# Shaping a minibinder against an actinomycete acetyltransferase

A phenylalanine on one helix of the target, flanked by an aspartate and an arginine, gave this binding site a greasy centre with charged edges. The target was a ribosomal protein N-acetylase from Actinomycetes, and the binder had 91 residues. All structures were modelled, and all binding effects were computed from them rather than measured.

Target sequence: MDSVEIVAGSFQLRPCQTVDTEWICRACQDPDIQRWTRVPSPYRSNDAFAFVTDFVPRSWESGRAAPFGVFDAVSGEGLGTVSLVSMDLGDGLAEIGYWVAPWARRRGVATAGTVAVARWAFGTLGVARLSWMAEVGNHGSRAVAERAGFTVEGTLRDRIRRRDGSRADAWIGSLLPTDLKD

Starting binder: MIDFKDDSWYFNLLFNGIKKVLKEKFPGYSEEEIEEILKEILELRANYPFEEMLDKVAEKYGFTEEEKQKLKEGLKKEFEKRLDEYKGQFR

In silico complex, binder last:
């Protein structure tokens, strides 16, 4: 499917491009991003290259994922990512995921981006249920999901495979179209 | 800035996926020829949409329409295998 851009207050969401490789690589050095995601460790510029030249364009083309970068609408600064990390549009299902660059924290980037992507997914893609999952103990991710209106539904045992092959419990939650206020 | 000796995990998935497709679909090509085509694919993917990249590679290396379609199908199939690994980078 064709990619889209979304304006979300002081933020603009668009697919990351080759020009974004440097700031993505810089952000992914952050210990908290590495702790709570499976980005490569060490994270190298070629990993960011593969992200912007393979994952991003192929996800949009295939309709299997919809990754967005979040940018300052005035300066154009890269602030983080918010993505439909998987989509099954035949069943009206998608999962959201995000991370925020260390220089962009405490600005509501992930919450605003999540709400914007959710509205687009419900209104344009016909998503009936948006899911969220995070490792138990990732309170930052859970706070974002709850602020965006997700209902935490439970804990899945050993759901997340970590980079080292160990496993962790995951919180699971959902957002429905009726949960968002107009 | 492609560093083919870089120990980058996601890049190695991409690189090895493309290399596998080229070896399977073009068995008459030498290792050196495969690596040249692979480098060209990676460089073109940074600058062009997928269909334009395929057309440019096919023109440069003299691929028939059948060979281009085999490459296209193989590259799409290998991307599906990488999707699950990319999914983990969010949360």
């Amino acid at each position: 499917m064709d990619s889209v851009e979304i304006v979300a207050g002081s933020f603009q969401l668009r697919p990351c491009q080759t020009v974004d490789t440097e700031w993505i690589c810089r952000a992914c050095q952050d210990p908290d991003i590495q702790r709570w995601t499976r980005v490569p460790s060490p994270y190298r510029s070629n990993d960011a290259f593969a992200f912007v030249t393979d994952f991003v364009p192929r996800s949009w083309e295939s309709g299997r994922a919809a990754p967005f970068g979040v940018f300052d609408a005035v300066s154009g600064e890269g602030l983080g990512t918010v993505s439909l990390v998987s989509m099954d549009l035949g069943d009206g299902l998608a999962e959201i995921g995000y991370w925020v660059a260390p220089w962009a924290r405490r600005r509501g980037v992930a919450t605003a981006g999540t709400v914007a992507v959710a509205r687009w997914a419900f209104g344009t893609l016909g998503v009936a249920r948006l899911s969220w999952m995070a490792e138990v103990g990732n309170h930052g991710s859970r706070a974002v999901a709850e602020r965006a209106g997700f209902t935490v539904e439970g804990t899945l045992r050993d759901r997340i495979r970590r980079r080292d092959g160990s496993r962790a419990d995951a919180w699971i939650g959902s957002l429905l179209p009726t949960d968002l206020k107009d | 800035m492609i560093d083919f000796k870089d120990d980058s995990w996601y890049f190695n998935l991409l690189f090895n996926g493309i290399k596998k497709v080229l070896k399977e679909k073009f068995p008459g090509y030498s290792e050196e020829e495969i690596e040249e085509i692979l480098k060209e694919i990676l460089e073109l993917r940074a600058n062009y949409p997928f269909e334009e990249m395929l057309d440019k590679v096919a023109e440069k290396y003299g691929f028939t329409e059948e060979e281009k379609q085999k490459l296209k199908e193989g590259l799409k199939k290998e991307f599906e295998k990488r999707l699950d690994e990319y999914k983990g980078q969010f949360r």

That phenylalanine was the target's F55, with D54 and R58 nearby. The binder laid its fourth helix across them, while its N-terminal loop and first helix met target residues R44 to A50. Each step changed the incumbent, the best design up to that point.

## Step 1: F79->R/R91->K

Relative to the incumbent, F79->R/R91->K weakened the predicted interaction, and the starting design stayed. Binder F79 had rested against target D54, F55, R58 and S59, while the terminal R91 had formed a salt bridge with target E95. An arginine at 79 might be repelled by R58, but the variant could not be placed reliably, so neither change could be singled out.

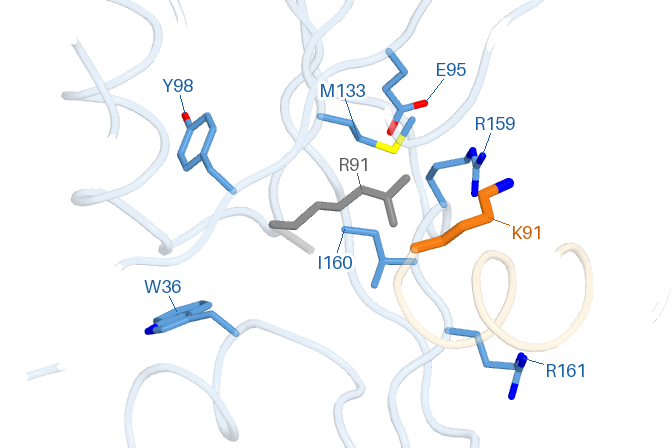
R91->K, with the variant laid onto the earlier pose near target E95, Y98 and R159; old side chains are gray, new ones orange and target residues blue. In every panel, a dashed line is a polar contact in that particular model; some don't hold up in repeat predictions, and the text doesn't count them.

## Step 2: D6->E

Once D6->E was introduced, the modelled interaction strengthened, and this became the incumbent. In the binder's N-terminal loop, D6 had a salt bridge to target R44 and a hydrogen bond to N46. E6 lay against both residues and bonded to the N46 backbone, though without the salt bridge. The extra methylene probably let the carboxylate reach a better anchor.

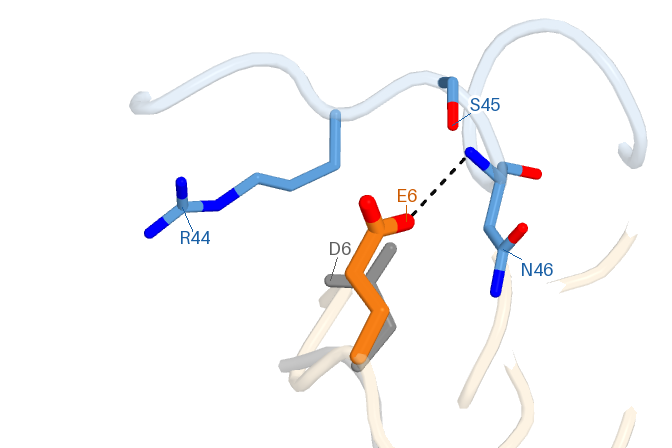
D6->E beside target R44, S45 and N46.

## Step 3: E6->R/Y10->H

The interface of E6->R/Y10->H was computed to be likely worse than the incumbent's, and both changes were dropped. Binder R6 made no lasting contact, perhaps because it faced the like charge of target R44. In the first helix, H10 retained the tyrosine's contact with target P40 and backbone bond to D47, but no longer nestled against D47. Either loss could have mattered.

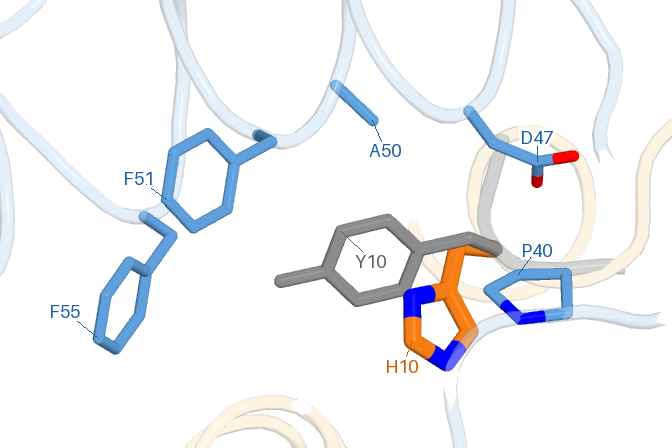
Y10->H among target P40, D47, A50, F51 and F55.

## Step 4: L83->F

L83->F was predicted to favor binding and was carried forward. From the fourth helix, the binder's leucine had touched target F55 and R64; phenylalanine kept both and reached A65. A broad ring plausibly covered this aromatic patch more fully. Binder Y10 also shifted from target P40 toward F55 and gained a hydrogen bond to D54, which may have contributed.

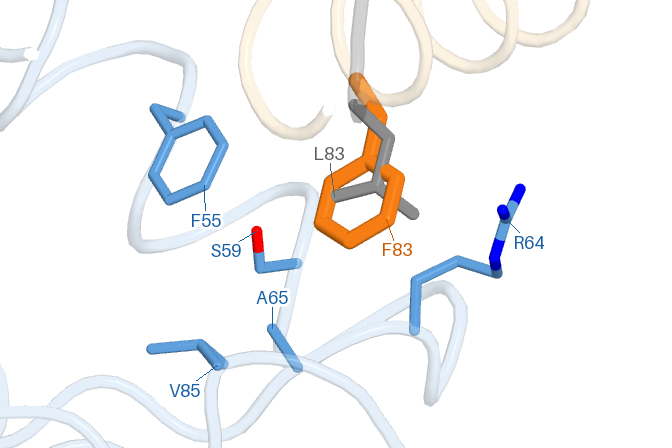
L83->F near target F55, R64 and A65.

## Step 5: F83->Y/F90->H

By the model's reckoning, F83->Y/F90->H bound far more weakly than the incumbent, which remained. Binder Y83 added hydrogen bonds to the backbone of target R64 and V85 but lost A65. In the binder's tail, F90 had lain against target R38, whereas H90 settled by V85, G97 and Y98. Both changes added polarity near hydrophobic surface, so desolvation may have cost more than the new bonds repaid.

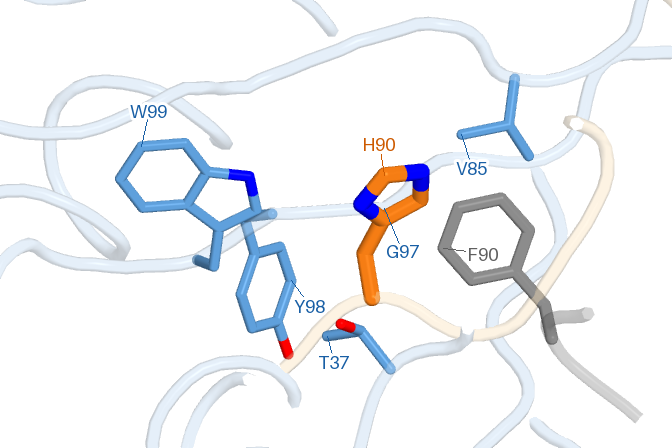
F90->H near target V85, G97 and Y98, with the old binder laid onto the new pose.

## Step 6: L75->Y/D84->W

Against the incumbent, L75->Y/D84->W made the predicted interaction much weaker and was discarded. Both positions lay in the fourth helix. Binder L75 had only grazed target R58, while Y75 pressed against D54 and R58 and added a backbone hydrogen bond. W84, however, gave up the aspartate's salt bridge to target R64 and found no stable partner. That lost pairing was a plausible cause, though untested alone.

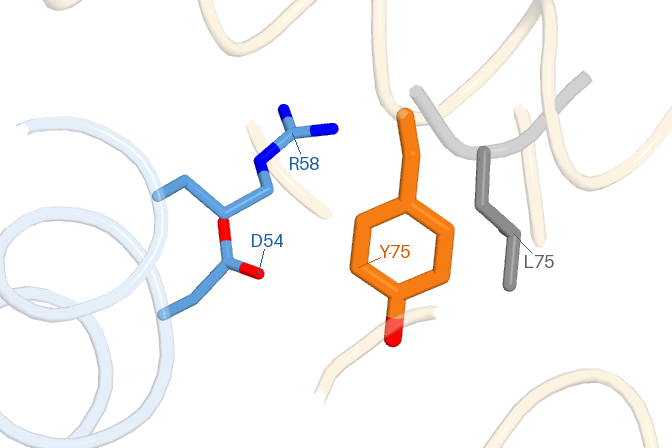
L75->Y beside target D54 and R58.

## Step 7: E6->S/D84->E

With E6->S/D84->E in place, the modelled interaction weakened sharply, so the incumbent stood. Binder E6 had been hydrogen bonding to target S45 and N46; the short serine merely brushed R44 and N46. E84 preserved the salt bridge to target R64. The contacts therefore pointed toward position 6, without clearing the second change.

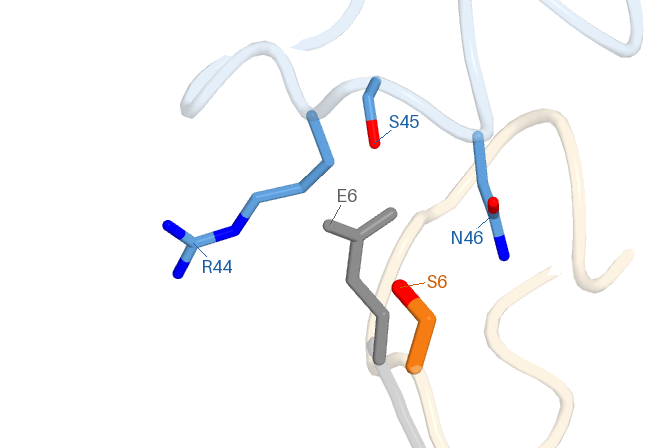
E6->S beside target R44, S45 and N46.

## Step 8: F90->L

The computed interface of F90->L was likely on a par with the incumbent's, and F90 was retained. The binder's phenylalanine had touched target R38, but leucine entered a largely hydrophobic pocket of F51, F55, P67, S83 and V85, and paired its backbone with Y98. Hydrogen bonds from binder E6 to target S45 and from Y10 to D54 disappeared, possibly offsetting the gain.

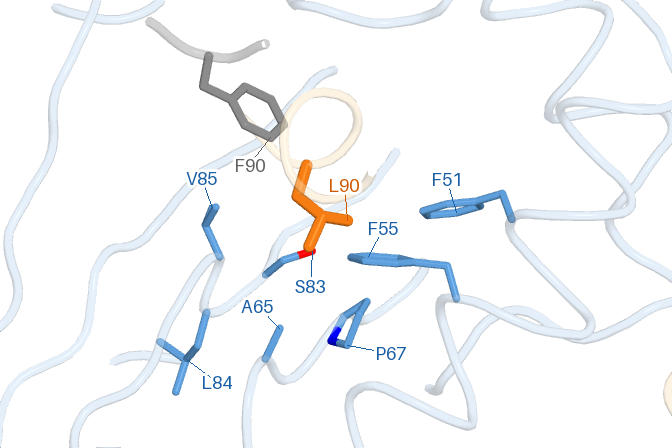
F90->L among target F51, F55, P67, S83 and V85, with the old binder laid onto the new pose.

## Step 9: L14->A/R45->M

L14->A/R45->M was predicted to be strongly unfavorable for binding and was not kept. In the first helix, binder L14 had covered target A50 and D54, which alanine seemed too short to reach. In the second helix, M45 exchanged the arginine's contact and backbone hydrogen bond with target T53 for a contact with D54. This step alone could not apportion the loss.

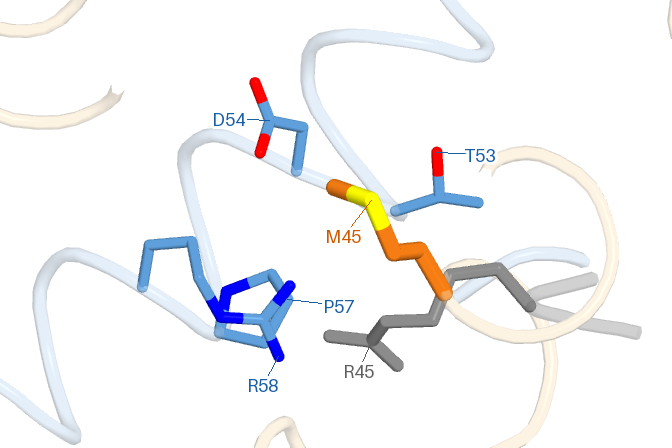
R45->M near target T53, D54 and R58.

## Step 10: F11->Y

The model judged F11->Y a far weaker binder, leaving the incumbent in place. In the first helix, binder F11 had fitted against target N46, F49 and A50, with a backbone hydrogen bond to D47. Tyrosine kept only N46, and neighbouring W9 lost its own backbone bond to D47. The site apparently had no room or partner for the added hydroxyl.

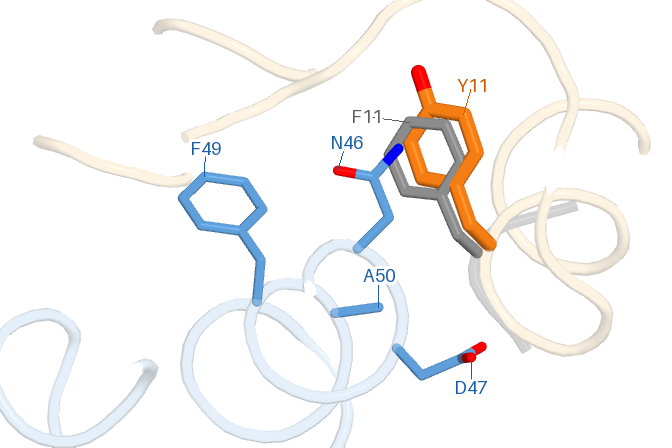
F11->Y beside target N46, D47, F49 and A50.

## Step 11: E6->N

Compared with the incumbent, E6->N gave a weaker predicted interaction and was set aside. Asparagine held none of the glutamate's contacts with target R44, S45 and N46. Binder I2 and D3 also let go of target F49 and N46, suggesting that the whole loop had loosened. Taken together, the position 6 variants implied that both negative charge and reach mattered.

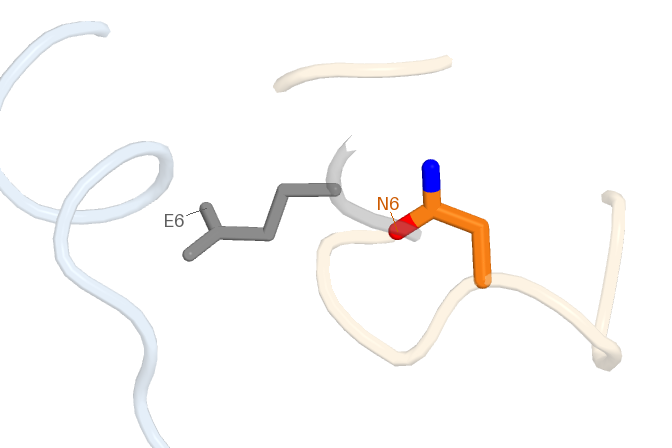
E6->N, with the old binder laid onto the new pose and no target residue close enough to draw.

## Step 12: F79->D

After F79->D was introduced, the modelled interaction weakened greatly, and F79 stayed. The binder's ring had spanned target F55, R58 and S59. Aspartate gained a salt bridge to R58, but lost the other two residues and approached the like charge of target D54. An ion pair seemed a poor replacement for nonpolar cover here, consistent with the arginine variant of step 1.

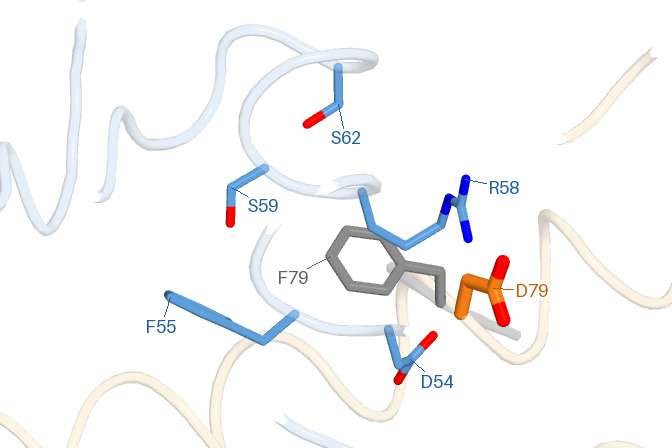
F79->D among target D54, F55, R58 and S59.

## Step 13: K87->I

The predicted interface of K87->I was likely equal to the incumbent's, so the lysine remained. Near the end of the fourth helix, binder K87 had leaned on target S86, while isoleucine only skimmed V85. Binder Q89 gained a hydrogen bond to the backbone of target R38. Position 87 appeared peripheral, with little to gain from hydrophobicity.

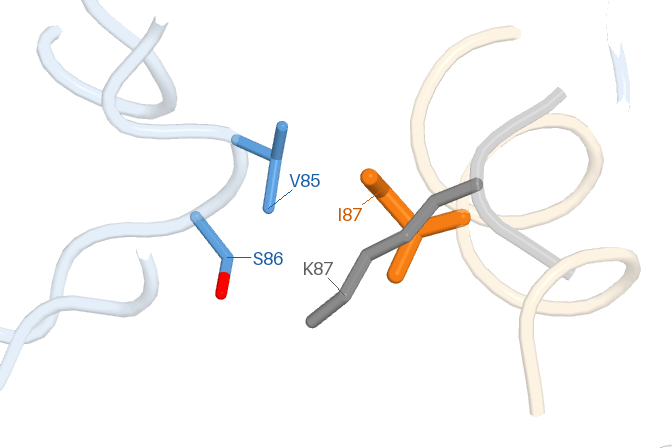
K87->I beside target V85 and S86.

## Step 14: L14->N

L14->N was computed to be highly unfavorable for binding and was dropped. Although close to leucine in size, asparagine did not hold target A50 or D54. Binder Y10 also lost target F55, and F11 lost N46 and D47. This single change suggested that a substantial nonpolar side chain at 14 seated the first helix, which also fitted the alanine of step 9.

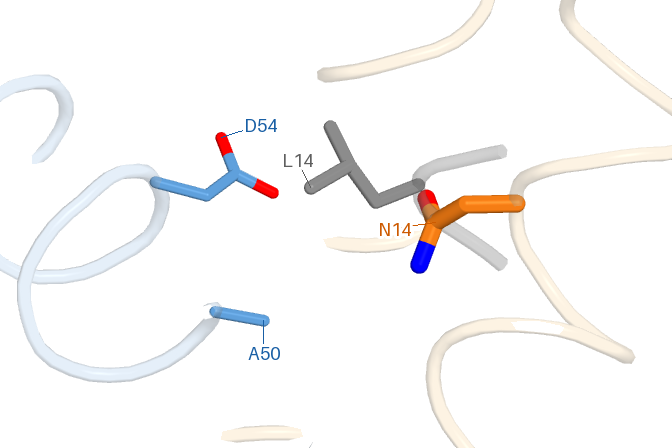
L14->N beside target A50 and D54.

## Step 15: L42->E

In the model's estimate, L42->E bound far more weakly, and the incumbent held. Binder L42, in the second helix, had made only glancing contact with target F49. The variant yielded no trustworthy pose, so contacts did not explain the drop. A charge there might have disturbed the binder's own hydrophobic core.

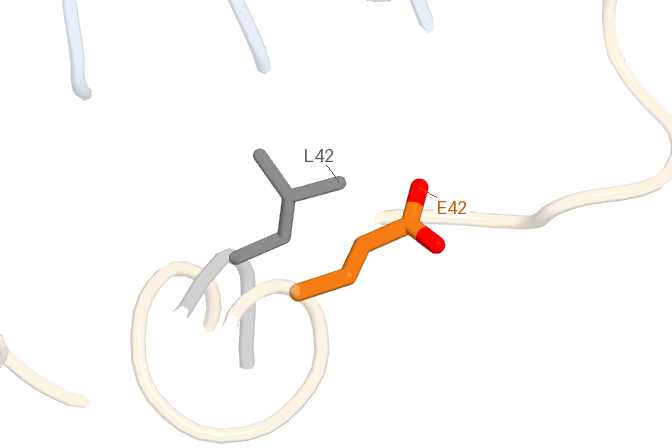
L42->E, with the variant laid onto the earlier pose and no target residue close enough to draw.

## Step 16: R45->M/K76->D

Relative to the incumbent, R45->M/K76->D strengthened the predicted interaction, and both changes were kept. Binder M45 lost the arginine's hydrogen bond to the T53 backbone but lay across target T53 and D54. In the fourth helix, K76 had hovered near target R58 and E61, whereas D76 formed a salt bridge with R58. Unlike the aspartate of step 12, it did so without sacrificing F79. Neither change was tested alone, but the result made L14->A the likelier liability in step 9.

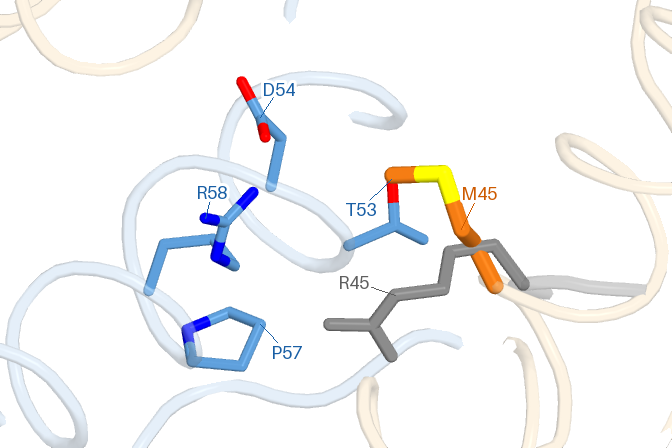
R45->M near target T53, D54 and R58.

## What the target wanted

The best design combined D6->E, R45->M, K76->D and L83->F, and was predicted to bind far better than the start, with a confidently modelled interface.

Final binder: MIDFKEDSWYFNLLFNGIKKVLKEKFPGYSEEEIEEILKEILELMANYPFEEMLDKVAEKYGFTEEEKQKLKEGLDKEFEKRFDEYKGQFR

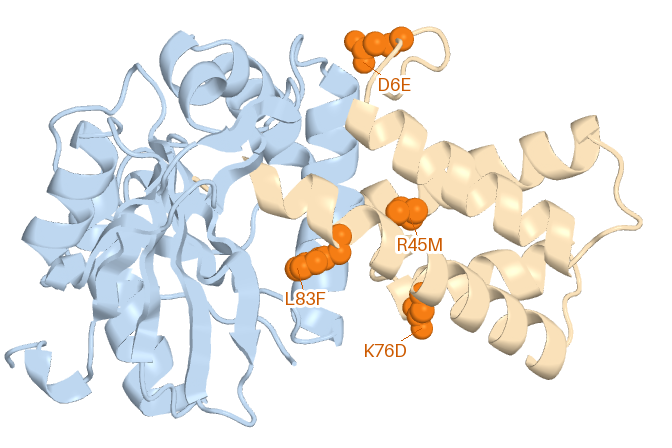
The final complex, with the target pale blue, the binder pale orange and side chains differing from the start as orange spheres.

The predictions favored nonpolar cover along the target's central helix: binder F11 against target F49, L14 against A50 and D54, and F79 and F83 over the stretch from D54 and F55 to A65. Position 90, whose placement varied between models, accepted phenylalanine or leucine and finally sat by target F51 and F55. Position 87 tolerated lysine or isoleucine.

Around that core, the predictions favored acids, above all a glutamate at binder position 6 reaching target N46. The final model also paired binder D76 with target R58, E80 with R64, and R82 with D54, although none of these bridges was tested in isolation, and D76 was supported only together with M45.

They disfavored a hydroxyl on the ring at 11, a small or polar residue at 14, charge at 79, glutamate at 42, and a neutral or positive residue at 6. New hydrogen bonds or salt bridges tended not to help when they displaced hydrophobic contact.